# Substitutions in a minibinder against a bacterial lipoprotein

The target is a bacterial lipoprotein, or possibly one domain of it. The site is made mostly of strands and loops, with a mixture of hydrophobic, polar and charged side chains.

Target sequence: MSIRQRFRLGMLTVALLGGWTASATTQLRVDVTQLSQEADAVVHGVVRRVESRWSGDGRRIVTDIEVQVTDPLKGQPGNTVLVTQPGGEVGDIGQTVHGLATFKKDEEVVVFLQKRGATAFRVAGMAQGKFQVRRDEAGKPAMAIPEHSDALLLDPVTRKPTTATEKPRTLEELKATVRAALKKGSTP

Starting binder, 64 residues: QFKYEKYHITIYLKKNGKNVPVEIDIEYDYDDDGDDDEDDFFSDDELDALFELIIKLKLKSKKQ

All structures and effects on binding here are computed, not measured. Every substitution is in the binder, and each variant is compared with the template, the best design so far.

## F2→Q + E5→L + L13→M

The starting binder has no reliable pose, so its contacts are unknown. What follows from changing loop residue F2 and first-strand residues E5 and L13?

Prediction: The variant is predicted to be neutral and is not kept. It does adopt a pose, with Q2 against target L28, M13 grazing target D92, and L5 pairing backbones with target T26 while touching target L154.

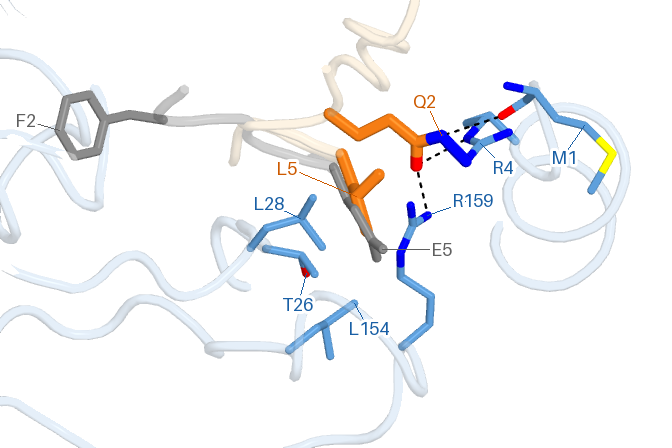
F2→Q + E5→L near target T26, L28 and L154, with the old binder overlaid on the new pose, old side chains gray, new ones orange and target residues blue. Dashes in these pictures mark polar contacts in a single prediction; the discussion ignores those that don't recur across predictions.

## I11→V + F41→L + L47→R

Still without known contacts, how does the binder take smaller side chains at strand I11 and loop F41, plus a charge at helix L47?

Prediction: A neutral effect is predicted, and the template stays. No dependable pose emerges to interpret.

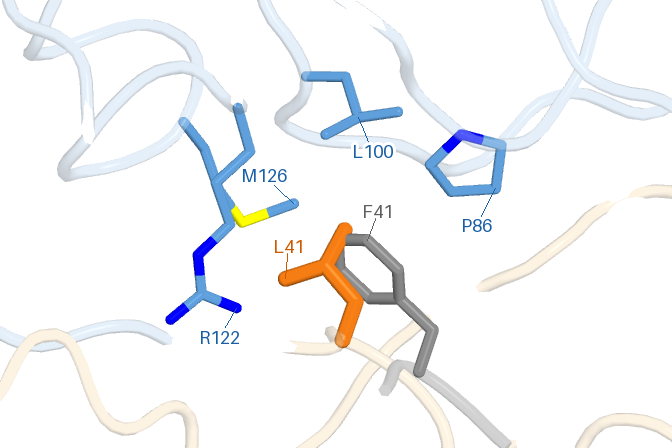
F41→L beside target P86, L100, R122 and M126.

## F2→G + Y4→E + F51→N

What if the unplaced binder loses aromatic rings at F2 and Y4, near its N-terminus, and at helix F51?

Prediction: This is predicted to be neutral and is set aside. With neither design reliably placed, it says little about the rings.

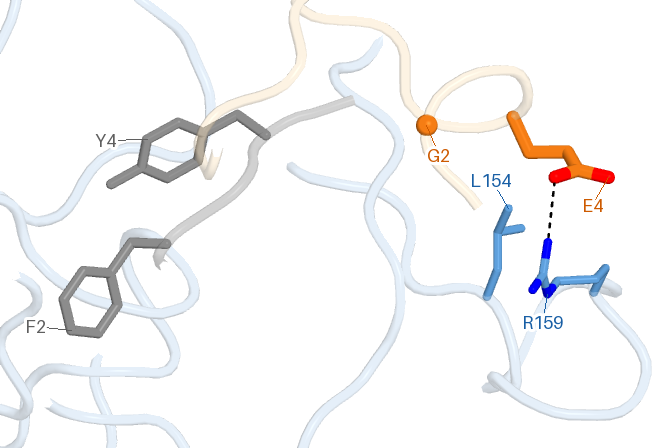
F2→G + Y4→E near target L154 and R159, with the old binder overlaid on the new pose.

## K3→Y + F41→Y + F42→W

Loop residues K3, F41 and F42 have no established partners. What do larger aromatics do here?

Prediction: The added bulk is predicted to be neutral. The pose remains uncertain and the template unchanged.

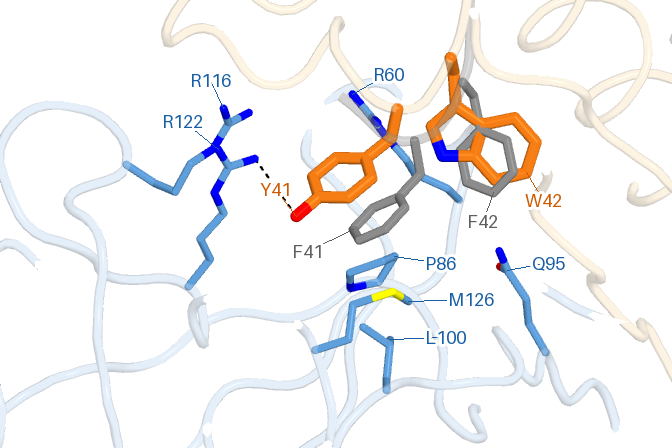
F41→Y + F42→W among target R60, P86, L100 and R116.

## Q1→H + P21→F + D39→Q

Q1, P21 and D39 also lie in loops, with contacts unknown. How does replacing them play out?

Prediction: The set is predicted to be deleterious and is dropped. There is no trustworthy pose to explain why.

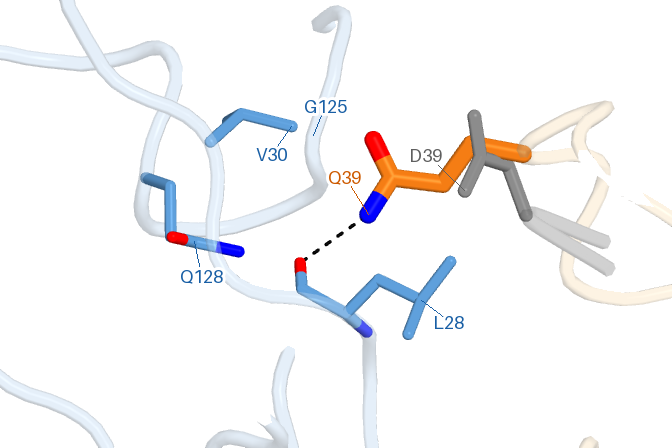
D39→Q near target L28, V30 and G125, with the old binder overlaid on the new pose.

## G34→K + E38→P

G34 and E38, as yet without defined contacts, sit in a long acidic loop. What happens when it becomes stiffer and less negative?

Prediction: The pair is predicted to be beneficial and becomes the template, now with a defined pose. P38 rests on target R116 and hydrogen-bonds to it through the backbone, while K34 finds no lasting partner. Reduced flexibility or charge may help, though neither substitution is isolated.

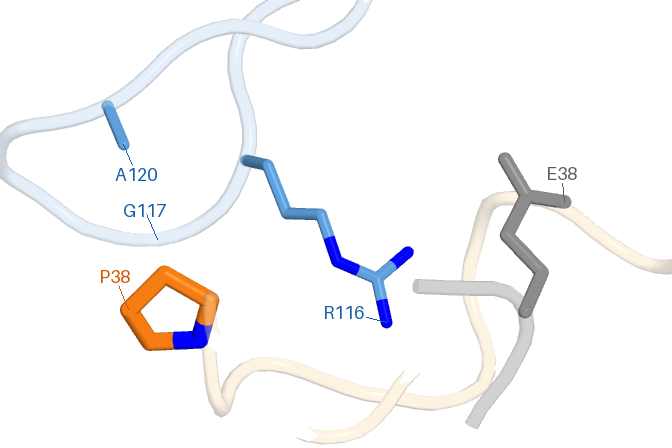
E38→P beside target R116, G117 and A120, with the old binder overlaid on the new pose.

## Y7→F + F42→V + F51→L

Binder Y7 touches target M126, F42 lies on target P86 and V97, and F51 meets target W54, R60, I61 and Q95. What does trimming them do?

Prediction: Trimming is predicted to be deleterious, so the template stands. The pose becomes unreliable, perhaps because valine and leucine cover less hydrophobic surface than the rings did.

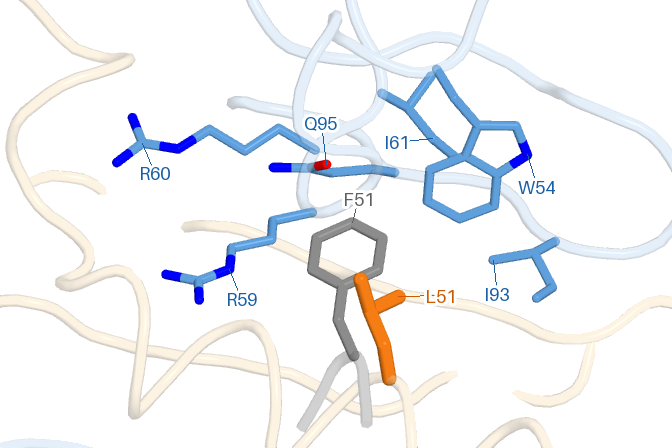
F51→L amid target W54, R60, I61 and Q95.

## D40→E + F41→Y

The backbone of binder D40 bonds to target R116, and F41 nestles among target V62, T84, Q85, P86 and R116. How do close chemical relatives fare?

Prediction: They are predicted to be deleterious and are not retained. No clear pose survives. The tyrosine hydroxyl may fit poorly, a cost that could go unseen in the earlier unplaced variant, but E40 could equally be responsible.

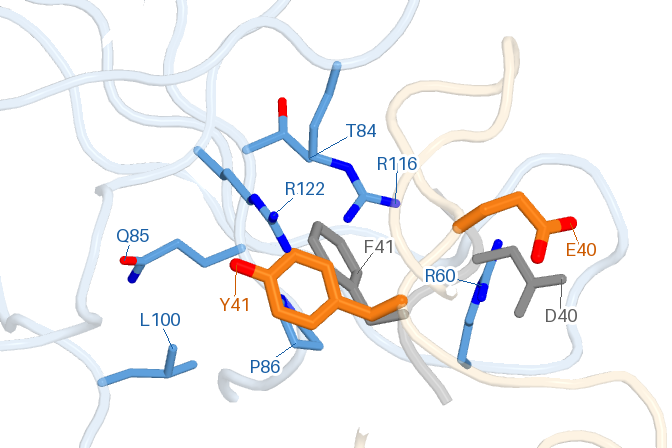
D40→E + F41→Y near target T84, Q85, P86 and R116.

## H8→Q + E23→L

Binder H8 touches target S23 and A24, and its backbone bonds to target T25 and H98. E23, in the second strand, has no steady partner. What does exchanging them bring?

Prediction: The outcome is predicted to be neutral, leaving the template in place. Q8 keeps the backbone bonds, which probably depend little on the side chain, and L23 only brushes target A15 and W20.

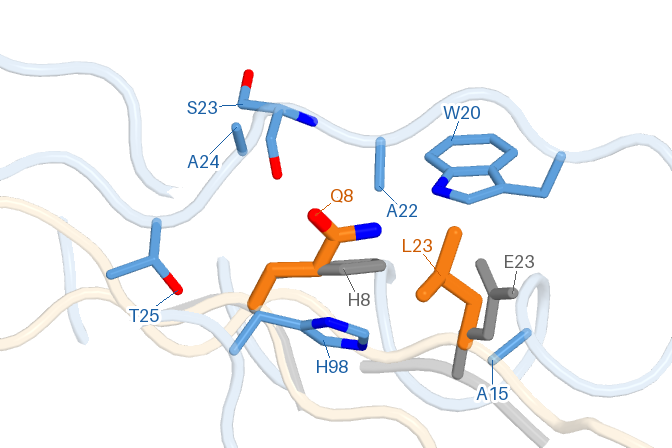
H8→Q + E23→L near target A15, W20, T25 and H98.

## K6→Q + Y12→M + L13→M

In the first strand, K6 and Y12 pair backbones with target T26 and G94, respectively. Y12 also hydrogen-bonds to target E89, and L13 touches target D92. What comes of replacing them?

Prediction: A deleterious effect is predicted, and the variant is discarded. Its pose is uncertain. Methionine lacks tyrosine's ring and hydroxyl, making position 12 a plausible but unproven cause.

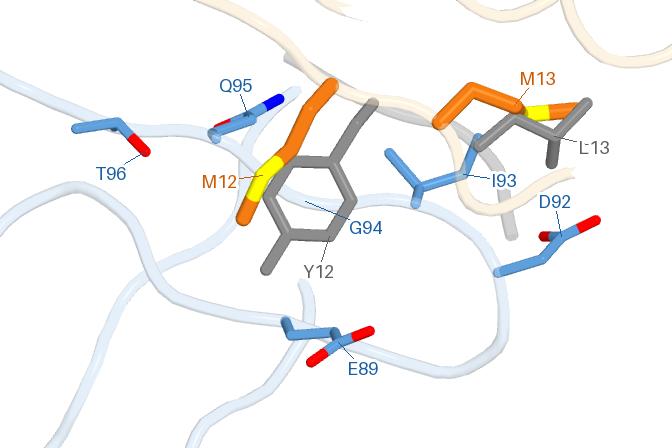
Y12→M + L13→M alongside target E89, D92, G94 and Q95.

## E5→L + I9→V + L47→A

Binder E5 skims target T26 and Q27, I9 lies on target Q95 and V97, and helix L47 leans on target R60. What is the combined effect?

Prediction: This variant is predicted to be strongly beneficial and becomes the template. The pose shifts. L5 pairs backbones with target T26 and packs against T26 and L154, while V9 and A47 keep their partners. Leucine plausibly suits that hydrophobic contact better than glutamate, although E5→L also appeared in the neutral first variant and may depend on context.

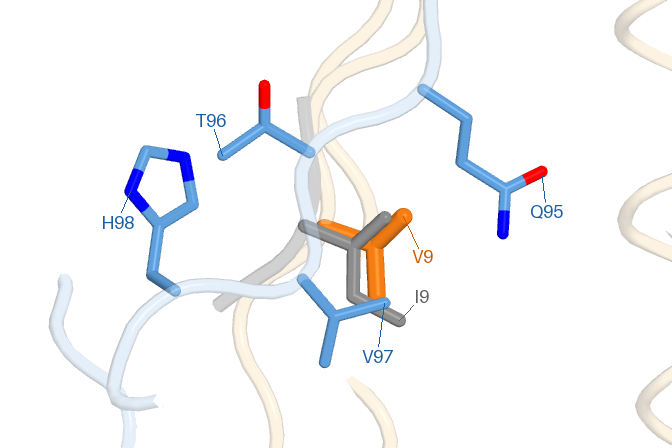
I9→V beside target Q95, T96, V97 and H98.

## I26→P + D39→E + D44→Y

Second-strand I26 makes no steady contact, the backbone of D39 bonds to target R116, and helix D44 forms a salt bridge with target R60. How does the interface respond?

Prediction: The changes are predicted to be strongly deleterious and are rejected. In a shifted pose, E39 gains a salt bridge with target R53, but Y44 loses hold of the target. The lost charge pairing may contribute, as may proline disrupting the strand.

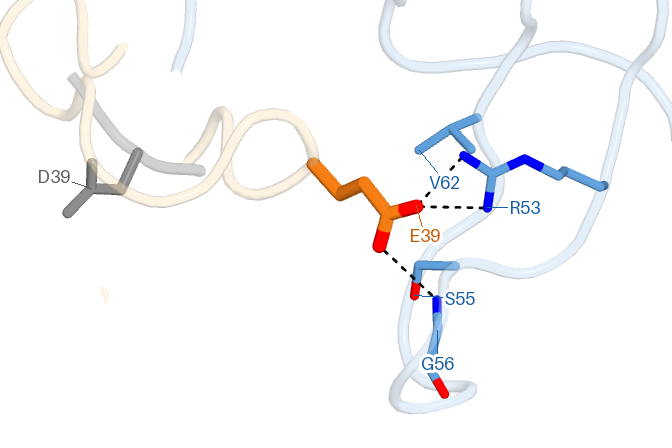
D39→E near target R53, S55 and G56, with the old binder overlaid on the new pose.

## D35→S + F51→Y

Loop residue D35 has no regular partner, while F51 sits against target W54 and R59. What do serine and tyrosine do here?

Prediction: Together they are predicted to be deleterious, so the template holds. Y51 keeps the same neighbours and S35 barely reaches target R116. Elsewhere, the salt bridge from binder K58 to target D92 disappears, but the local contacts offer no clear explanation.

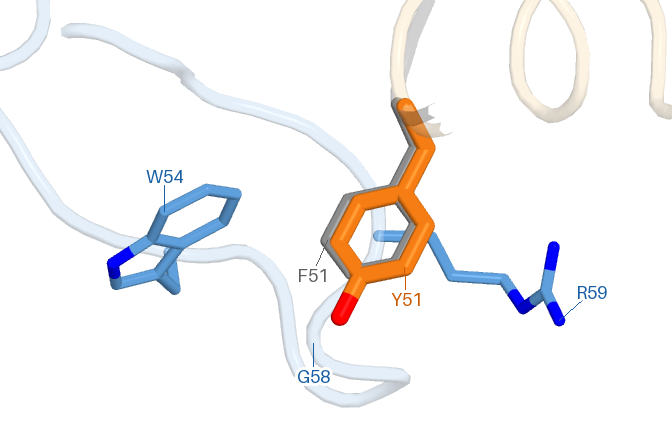
F51→Y against target W54, G58 and R59.

## V9→I + D37→Q + Q64→L

Binder V9 contacts target Q95 and V97, the backbone of D37 bonds to target R116, and terminal Q64 has no steady contact. Where does changing them lead?

Prediction: The combination is predicted to be beneficial and is carried forward as the template. The restored I9 meets the same partners, Q37 grazes target R122, and L64 stays free. Isoleucine may fill the space better, but the contacts do not single out a cause.

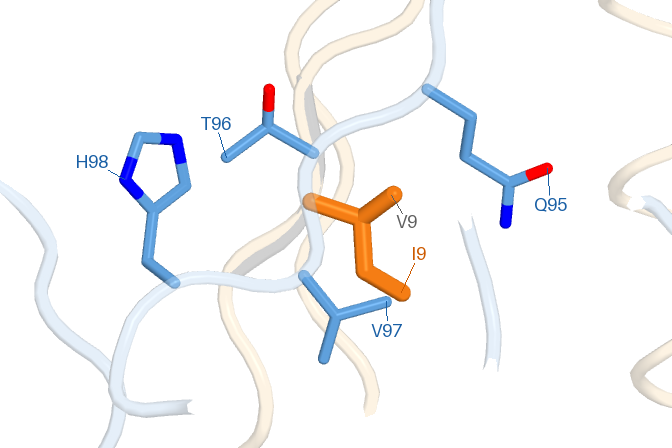
V9→I next to target Q95, T96, V97 and H98.

## Y4→W + I24→M + E27→A

Binder Y4 packs against target Q27, G125 and M126 and hydrogen-bonds to the G125 backbone. In the second strand, I24 touches target L12, and E27 skims target R6, F7 and M11. What happens on substitution?

Prediction: The result is predicted to be strongly deleterious, and the template is retained. W4 only grazes target T26 and Q27, M24 moves to target L9, and A27 pairs backbones with target R8. Tryptophan may be unable to reproduce tyrosine's fit, though the other substitutions could share the cost.

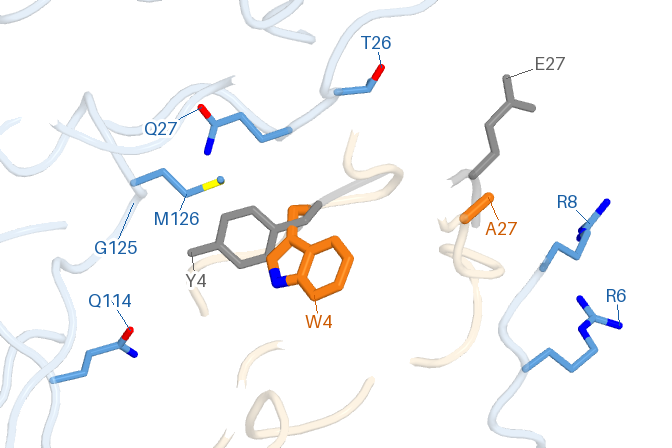
Y4→W + E27→A near target R8, Q27, G125 and M126.

## N19→I + D36→L + F41→P

Loop residues N19 and D36 lack steady partners, whereas F41 covers target P86, V97 and L100. What effect does this set have?

Prediction: It is predicted to be deleterious and is not adopted. The pose shifts, I19 and L36 remain unengaged, and P41 touches only target P86. Proline is probably too small to span the patch.

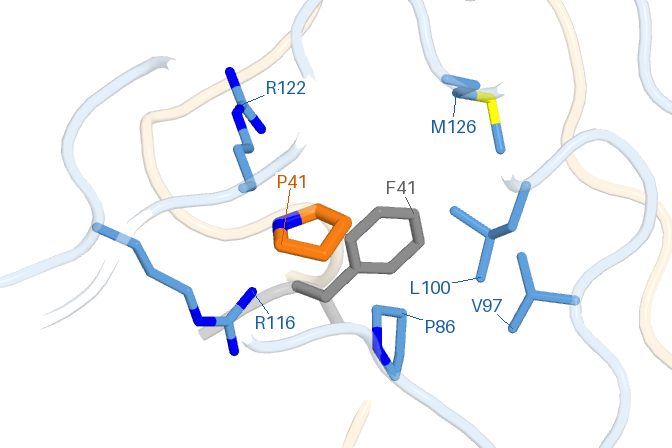
F41→P near target P86, V97 and L100.

## The resulting design

The overall best carries E5→L + G34→K + D37→Q + E38→P + L47→A + Q64→L. It is predicted to be a large improvement on the start, with a confidently modelled interface.

Final sequence: QFKYLKYHITIYLKKNGKNVPVEIDIEYDYDDDKDDQPDDFFSDDEADALFELIIKLKLKSKKL

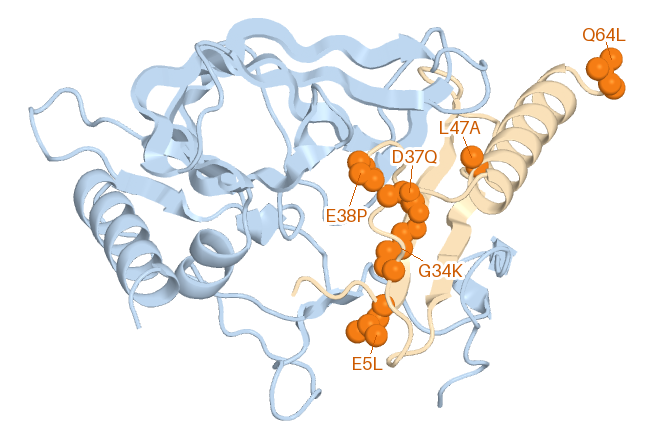
The whole final complex, with the target pale blue, the binder pale orange and side chains that differ from the start as orange spheres.

## What this target wants

The predictions favor a binder strand that pairs backbones with target T26 and with target G94, T96 and H98. Along it, they favor leucine at binder position 5 against target L154, a branched hydrophobic residue at 9 over target V97, and tyrosine at 12 reaching target E89. Position 8 appears to tolerate glutamine.

Binder Y4 suits target G125 and M126, F41 and F42 cover the patch around target P86 and V97, and F51 meets target W54. Acidic binder residues 44 and 48 complement target R59 and R60, binder K14 and K58 pair with target E89 and D92, and the loop holding P38 bonds to target R116.

Because the substitutions came in groups, individual roles remain inferences. With that caveat, the predictions argue against resizing the interface aromatics, adding hydroxyls at 41 or 51, removing the charge at 44, or placing proline in the second strand.